The nanobody covered a stretch of β-strands and neighbouring loops on a transposase family protein from Exiguobacterium, a surface that mixed basic side chains with aromatic and small polar ones. All structures and binding effects here were model predictions, not experimental findings.

Target sequence: MDRTLERLDERLSVTLLSVEESQIHVEARLSSSGASCPRCDCHSSRRHSMYTRTWMDIPEGAIPVSVRLALPKWFCDEYDCAQSVFAERLEWLPSYNRRSSRLDSQIRALAFSMSALQTERVCSQFGIRISHDAVLRLVYKTSVNEATSPFRRDR

Starting nanobody: DVQLVESGGGLVQPGGSLRLSCAYSGSIYILYDADWYRQAPGKERELVAGIQIGRGGFADSTNYADSVKGRFTISRDSAKNTVYLQMNSLKPEDTAVYYCNALMETPRAVAGYWGQGTQVTVSS

Folding the sequences together gives this model.
Amino acid sequence: MDRTLERLDERLSVTLLSVEESQIHVEARLSSSGASCPRCDCHSSRRHSMYTRTWMDIPEGAIPVSVRLALPKWFCDEYDCAQSVFAERLEWLPSYNRRSSRLDSQIRALAFSMSALQTERVCSQFGIRISHDAVLRLVYKTSVNEATSPFRRDR
Amino acid sequence: DVQLVESGGGLVQPGGSLRLSCAYSGSIYILYDADWYRQAPGKERELVAGIQIGRGGFADSTNYADSVKGRFTISRDSAKNTVYLQMNSLKPEDTAVYYCNALMETPRAVAGYWGQGTQVTVSS
């Protein structure tokens, strides 16, 4: 499990693994020495505390995987900066996404070859919980960013 | 922009109860966590209670300062964009301005935001 998460970010490490009949729950930590303030770009190494993010990631042997990641919060100590507390944005886990970017990429690849409803069915067999409506939104998001996507027109 | 507004403070007798609310609004994608702090006159601001929002099959996680364990309860109602602090068995030493702080993701950043505070006074 550590090796699987390290592919997302080498700073990730598993702190707890709980395996149930139909679900794997992973607790992990991001080891970091600092981050840059999003308002002033100044580096901070003064830790405030931790917060958590949760997401669905690549299934393990067709068993769904949920991850809860502990992430550091940082103080911005720049005198003229109004930002007091901030955290690093993660490229591989977009804002408020329920799934990692790598899982979304796999779902998108399936949706490239089949309907959203078929994609939902195939995903279910491999331990990926996603509705066909969510599949459509995932394809639509790609289409808006890249002009068009034929997979938006499921028939 | 993000705004946090605390409410529900007031004057209460020892042993009484109050429920504080922290309502958040603005261009917000998601709330990650929220904390209640308090600051009594002449003292530094201190953490009272925190809540980490559970998702993906995980429950919410809460933590409390030792001085309020068993008396205060932090909770949330995401449909109303509000975090609560239920304060029971209030004591004179709970007198302070109470502030909420929330870590949120906006289109620009993952950042913490403060409210302006609400006064709680516990007096006979």

Numbering ran sequentially along each chain, not by an antibody scheme. Initially, CDR1 lay against the target's Tyr51, Arg53, Lys73 and Tyr96, CDR2 covered the strands around His25 and Ser66, and CDR3 reached the loops around Pro38, Ala87 and Ser95. Every mutation was in the nanobody, and the residues it contacted were the target's. Each mutant was built on and compared with the reference, the best design so far.

G57Q replaced a CDR2 glycine that only grazed His25. The ranking hardly moved, and the reference stayed. Gln57 hydrogen-bonded to Ser66, but the nanobody's Arg55 and Gly56 lost backbone hydrogen bonds to Thr54 and Ser66, perhaps cancelling the gain.

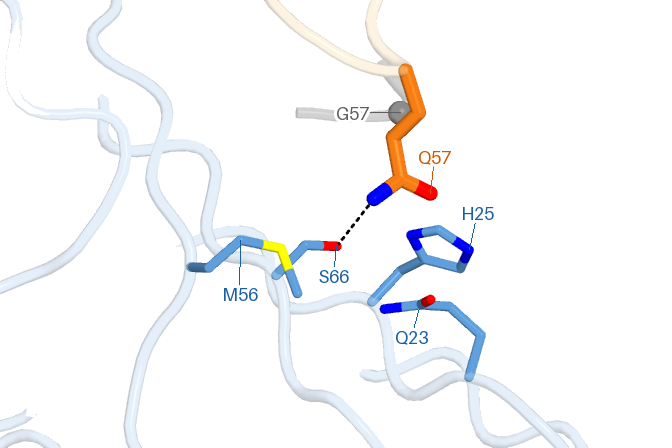
G57Q near the target's His25 and Ser66, with the old side chain gray, the new one orange and target residues blue. In every panel, a dashed line is a polar contact in that particular model; only those that persist from model to model count as bonds in the text.

A111W enlarged a CDR3 alanine that made faint contact with Gln83, Val85 and Phe86. The modelled interface improved, and this mutant became the reference. Trp111 lay against Pro38, Arg39 and Ser84, its broad ring probably bridging loops that a methyl group could not span.

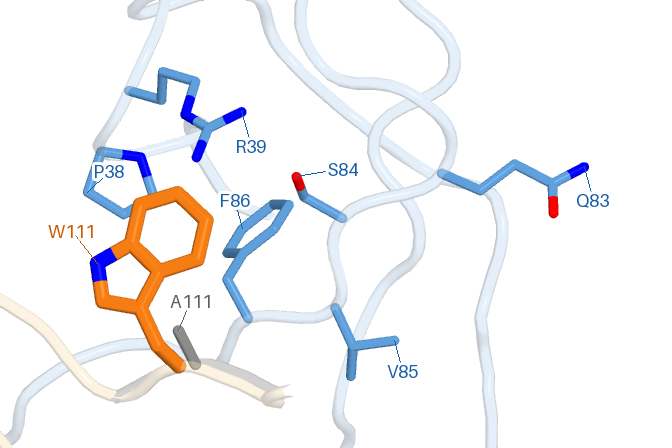
A111W among the target's Pro38, Arg39 and Ser84.

A109G removed a CDR3 methyl group resting on Pro38. The mutant ranked far worse and was dropped. It could not be placed reliably on the target, so there were no new contacts to explain the result.

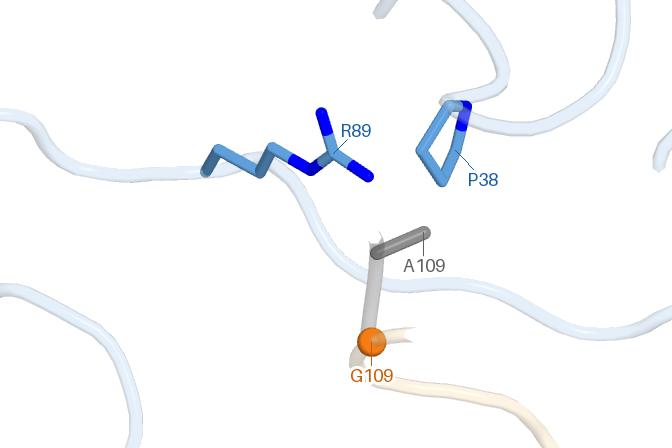
A109G beside the target's Pro38 and Arg89.

I28R+Y32L+A109G paired the same glycine with changes in CDR1, where Ile28 had no stable partner and Tyr32 leaned on Tyr51 and Arg53, hydrogen-bonding to the latter. The combination was superior by the score and was carried forward. Arg28 made a backbone hydrogen bond to Tyr96, Leu32 kept both neighbours without the hydrogen bond, and Gly109 skimmed Arg89 and Ser95. The glycine's effect apparently depended on its context, though neither CDR1 mutation could be credited individually.

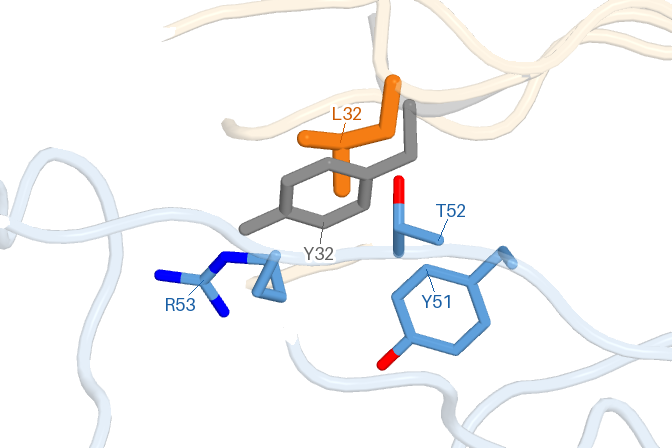
Y32L against the target's Tyr51 and Arg53.

I53V shortened a CDR2 residue in marginal contact with Thr52. Predicted binding was about the same, leaving the reference in place. Val53 was equally peripheral, so the missing carbon probably mattered little.

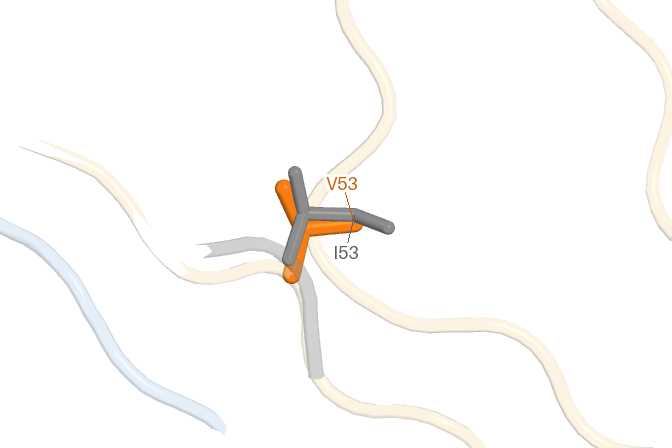
I53V, with no target residue close enough to be drawn.

R28K+F58T+P107L altered Arg28, with its backbone bond to Tyr96, Pro107, which brushed that tyrosine, and Phe58, which spread across His25, Glu27, Thr54 and Ser66 through Arg68. The set was expected to hurt badly and was discarded. No dependable binding arrangement emerged. Losing the broad phenyl contact was a plausible cause, though it was not isolated.

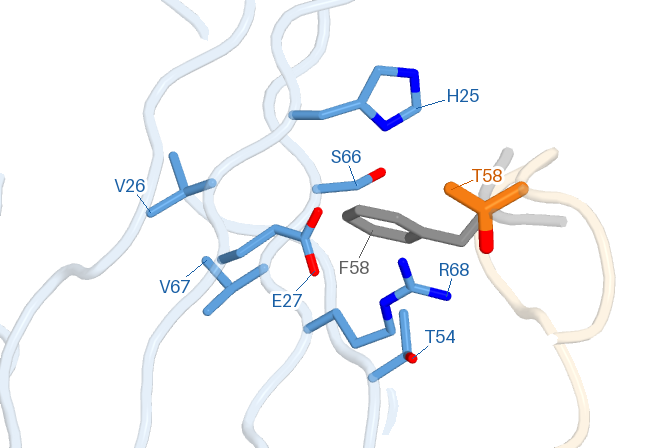
F58T laid onto the reference pose, near the target's His25, Thr54 and Arg68.

L32E put an acid in place of the CDR1 leucine lying on Tyr51 and Arg53. The modelled interface deteriorated sharply, and leucine was retained. Glu32 kept Tyr51 but lost Arg53 instead of forming a salt bridge. The site seemed to prefer a hydrophobic or aromatic group to a carboxylate, which is costly to strip of water.

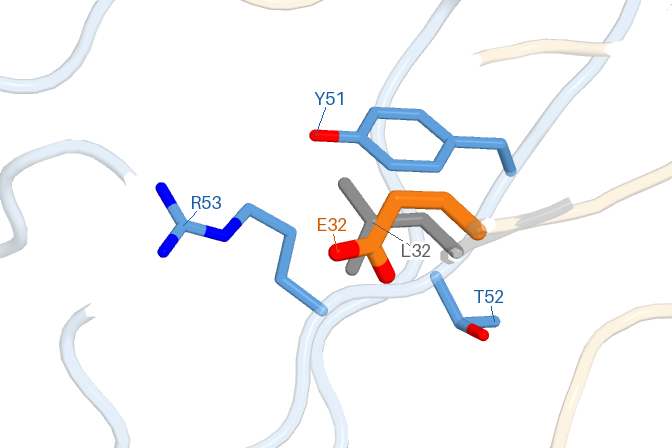
L32E beside the target's Tyr51 and Arg53.

W111F shrank the CDR3 ring that now touched Pro38, Arg39, Gln83 and Arg89. This ranked worse, so tryptophan stayed. Phe111 held Pro38 and Arg39 and gained Phe86, but lost Gln83 and Arg89, suggesting that the larger indole covered these loops better.

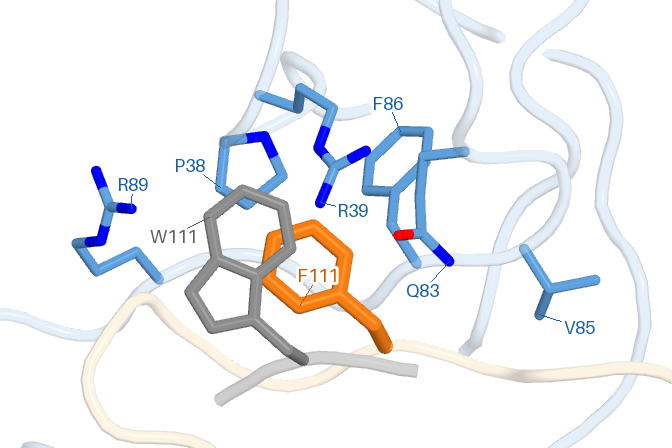
W111F among the target's Pro38, Arg39, Gln83 and Phe86.

G57F+T106L+G112P changed the glycine near His25 and CDR3 residues whose backbones bonded to Ser95 and Gln83, respectively. It was inferior by the score and was set aside. Phe57 reached Gln23, His25 and Arg129, and Leu106 kept the Ser95 bond. Pro112 touched Gln83 without the hydrogen bond, a possible cost, since proline has no backbone NH and restricts loop shape.

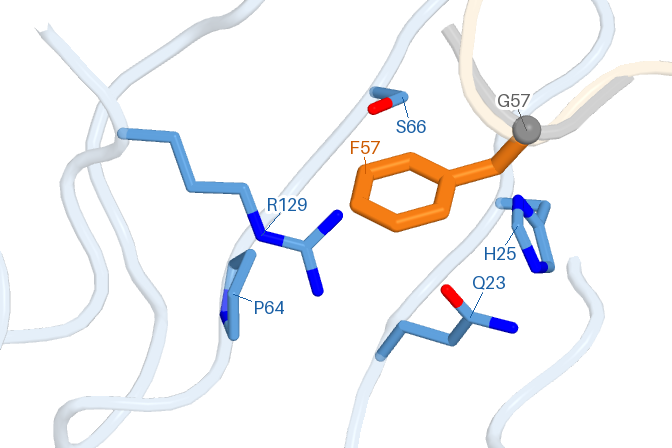
G57F near the target's Gln23, His25 and Arg129.

D33F+T106S+W111T replaced CDR1's Asp33, which touched Tyr51 and formed a salt bridge with Lys73, along with Thr106 at Ser95 and the tryptophan over Pro38 and Arg39. It ranked far below the reference and was abandoned. Its position on the target was uncertain. Losing the charge pair, the indole or both could have been responsible.

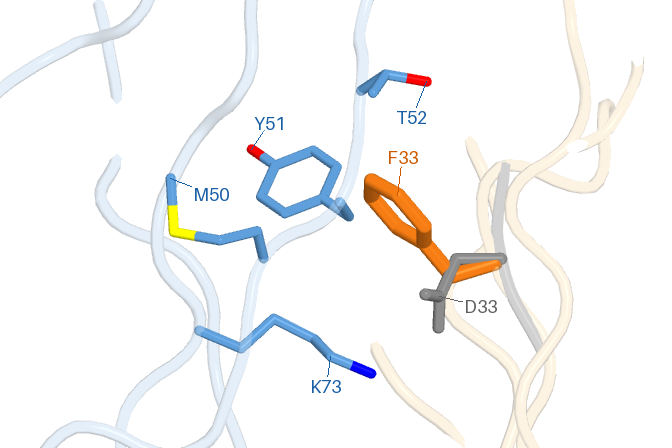
D33F laid onto the reference pose, near the target's Tyr51 and Lys73.

D35G+R55K+L103F changed Asp35, also paired with Lys73, CDR2's Arg55, which lay on Thr54 near the like-charged Arg98, and CDR3's Leu103, which touched Tyr51, Lys73 and Ala87. The score was essentially level, and the reference stood. Gly35 lost the salt bridge, Lys55 remained near Arg98, and Phe103 traded Tyr51 for Val85 and Phe86. Either that bridge was dispensable or the new packing offset its loss.

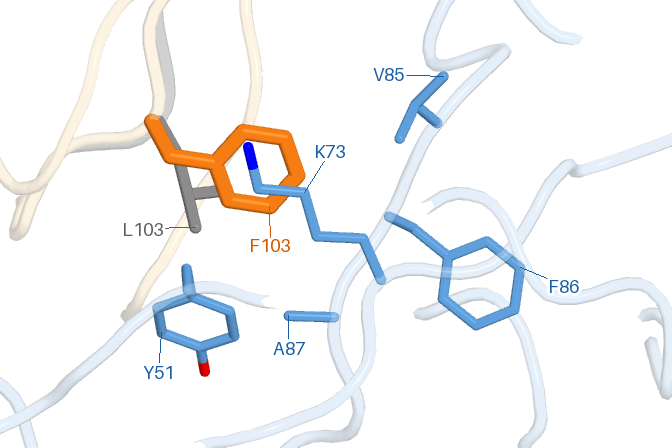
L103F among the target's Tyr51, Lys73, Val85 and Phe86.

R55Y+R108T+G112A replaced the same arginine near Arg98, plus Arg108 and Gly112, whose backbones bonded to Arg89 and Gln83. These mutations were expected to enhance affinity and entered the reference together. Tyr55 kept Thr54 without the charge repulsion, Thr108 had no lasting contact, and Ala112 kept the Gln83 bond while adding contact with Val85. Less positive charge facing a basic surface, or the extra methyl group, may have helped.

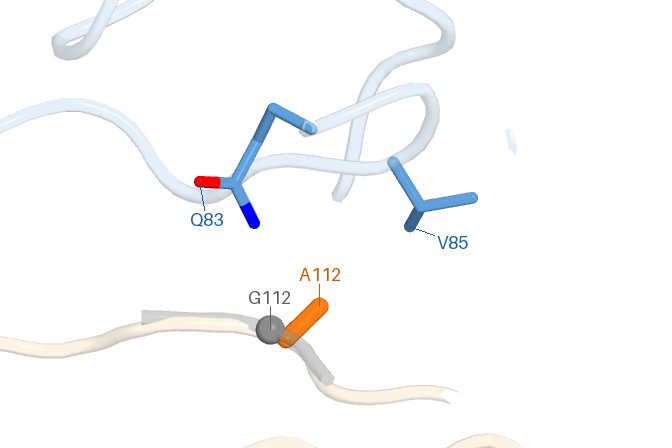
G112A beside the target's Gln83 and Val85.

L32Y+L103T+E105V changed both leucines on Tyr51 and CDR3's Glu105, which formed salt bridges with Arg53 and Arg98 and hydrogen-bonded to Tyr96's backbone. The mutant was far inferior by the score and was not kept. No trustworthy complex was predicted. Since earlier designs had accommodated Tyr32, the lost acid or the smaller, polar Thr103 seemed likelier causes.

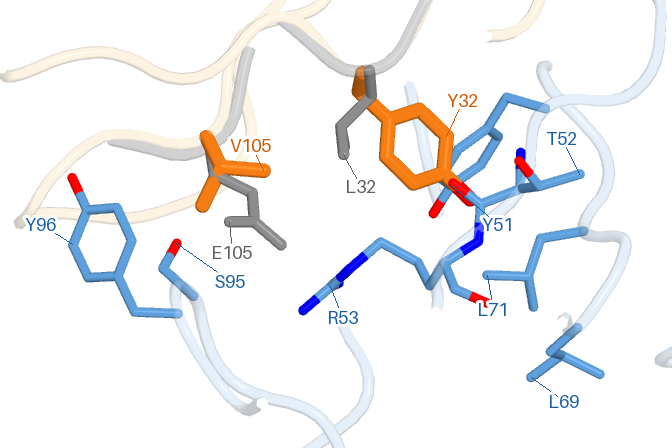
E105V and L32Y laid onto the reference pose, near the target's Tyr51, Arg53 and Tyr96.

I30L+F58H+T106N altered CDR1's Ile30 on Tyr96, the widely engaged Phe58, and Thr106 at Ser95. It was expected to reduce affinity, and the reference was unchanged. Leu30 left Tyr96 and only brushed Arg98, while Asn106 preserved the backbone bond. His58 kept His25 and Arg68 and hydrogen-bonded to Ser66, but lost Glu27, Thr54 and Val67. Thinner hydrophobic coverage probably outweighed the new bond.

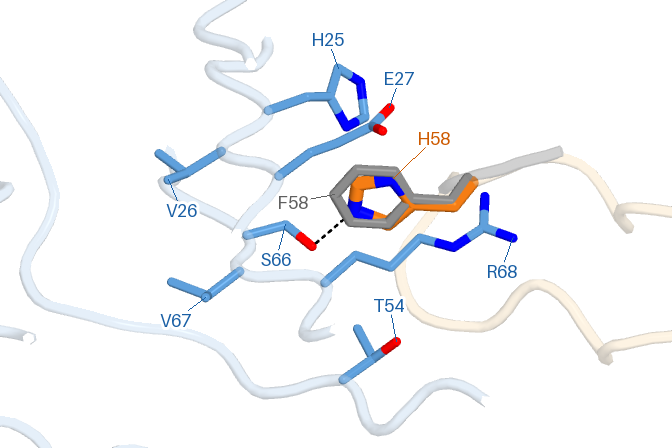
F58H near the target's His25, Ser66 and Arg68.

I30F+L32Q+L103D exchanged the aliphatic residues covering Tyr96, Tyr51, Arg53, Lys73 and Ala87. The mutant ranked much worse and was dropped. The model could not settle on a placement. Polar groups on both sides of Tyr51 may have been unsuitable, although the bulkier Phe30 could also have contributed.

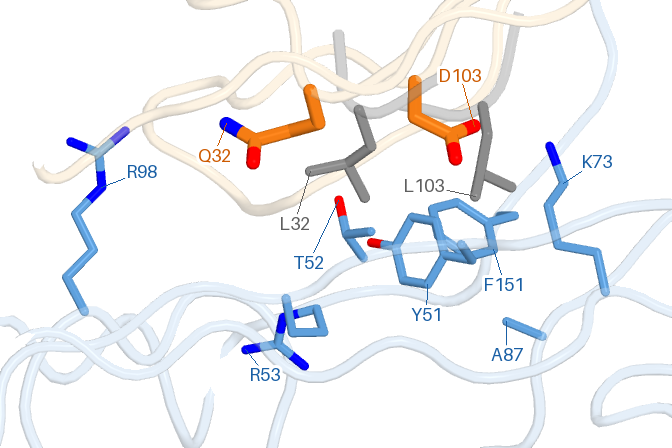
L103D and L32Q laid onto the reference pose, near the target's Tyr51, Arg53 and Lys73.

T108R+W111G+A112D changed the unengaged Thr108, the tryptophan on Pro38, Arg39 and Gln83, and the alanine at Gln83 and Val85. The modelled interface deteriorated greatly, so none was adopted. The nanobody sat differently, with Arg108 near the like-charged Arg39 and Gly111 making little contact. Asp112 hydrogen-bonded to Gln83, Ser84 and Val85, apparently too little to offset the repulsion and missing ring.

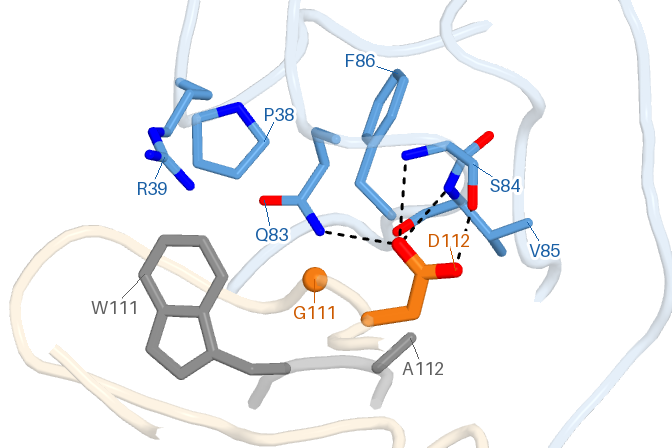
A112D and W111G near the target's Pro38, Arg39, Gln83 and Val85.

A59E+G109N+V110T replaced CDR2's Ala59 and CDR3's Gly109, backbone-bonded to Arg68 and Ser95, and Val110, loosely near Arg53, Ala87 and Ser95. This was expected to hurt substantially and was not retained. Both backbone bonds survived, Asn109 hydrogen-bonded to Arg89, and Thr110 rested against it. Elsewhere, the nanobody's Gly56 lost its Ser66 bond and Glu105 its packing against Arg53, but the contacts did not clearly explain so large a drop.

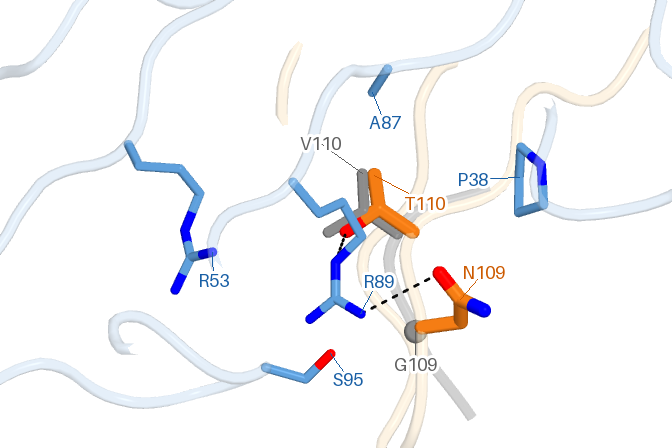
V110T and G109N near the target's Arg89 and Ser95.

The best design carried I28R+Y32L+R55Y+R108T+A109G+A111W+G112A. It ranked far better than the start, with a confidently predicted interface.

Final nanobody: DVQLVESGGGLVQPGGSLRLSCAYSGSRYILLDADWYRQAPGKERELVAGIQIGYGGFADSTNYADSVKGRFTISRDSAKNTVYLQMNSLKPEDTAVYYCNALMETPTGVWAYWGQGTQVTVSS

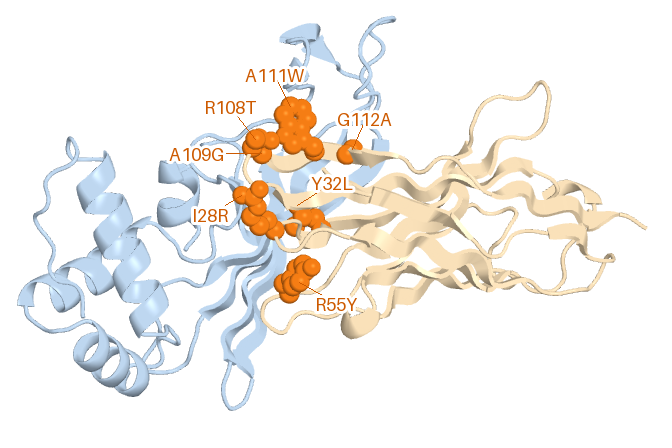
The final complex, with the target pale blue, the nanobody pale orange and side chains differing from the start as orange spheres.

For this target, the predictions favored tryptophan at nanobody position 111, over Pro38 and Arg39, and leucine rather than glutamate at 32, against Tyr51 and Arg53. Each was supported by single mutations. Less directly, combined mutations favored Phe58 across the strands around His25 and Ser66, Ile30 on Tyr96, a hydrophobic residue at 103, and the acids Asp33 and Glu105 facing Lys73, Arg53 and Arg98. Small residues at 109 and 112 accompanied CDR3's backbone bonds to Ser95 and Gln83, though glycine at 109 depended on its context. The predictions argued for avoiding positive charge near the target's Arg98 and Arg39, polar substitutions around Tyr51, and trading broad ring contacts for extra hydrogen bonds.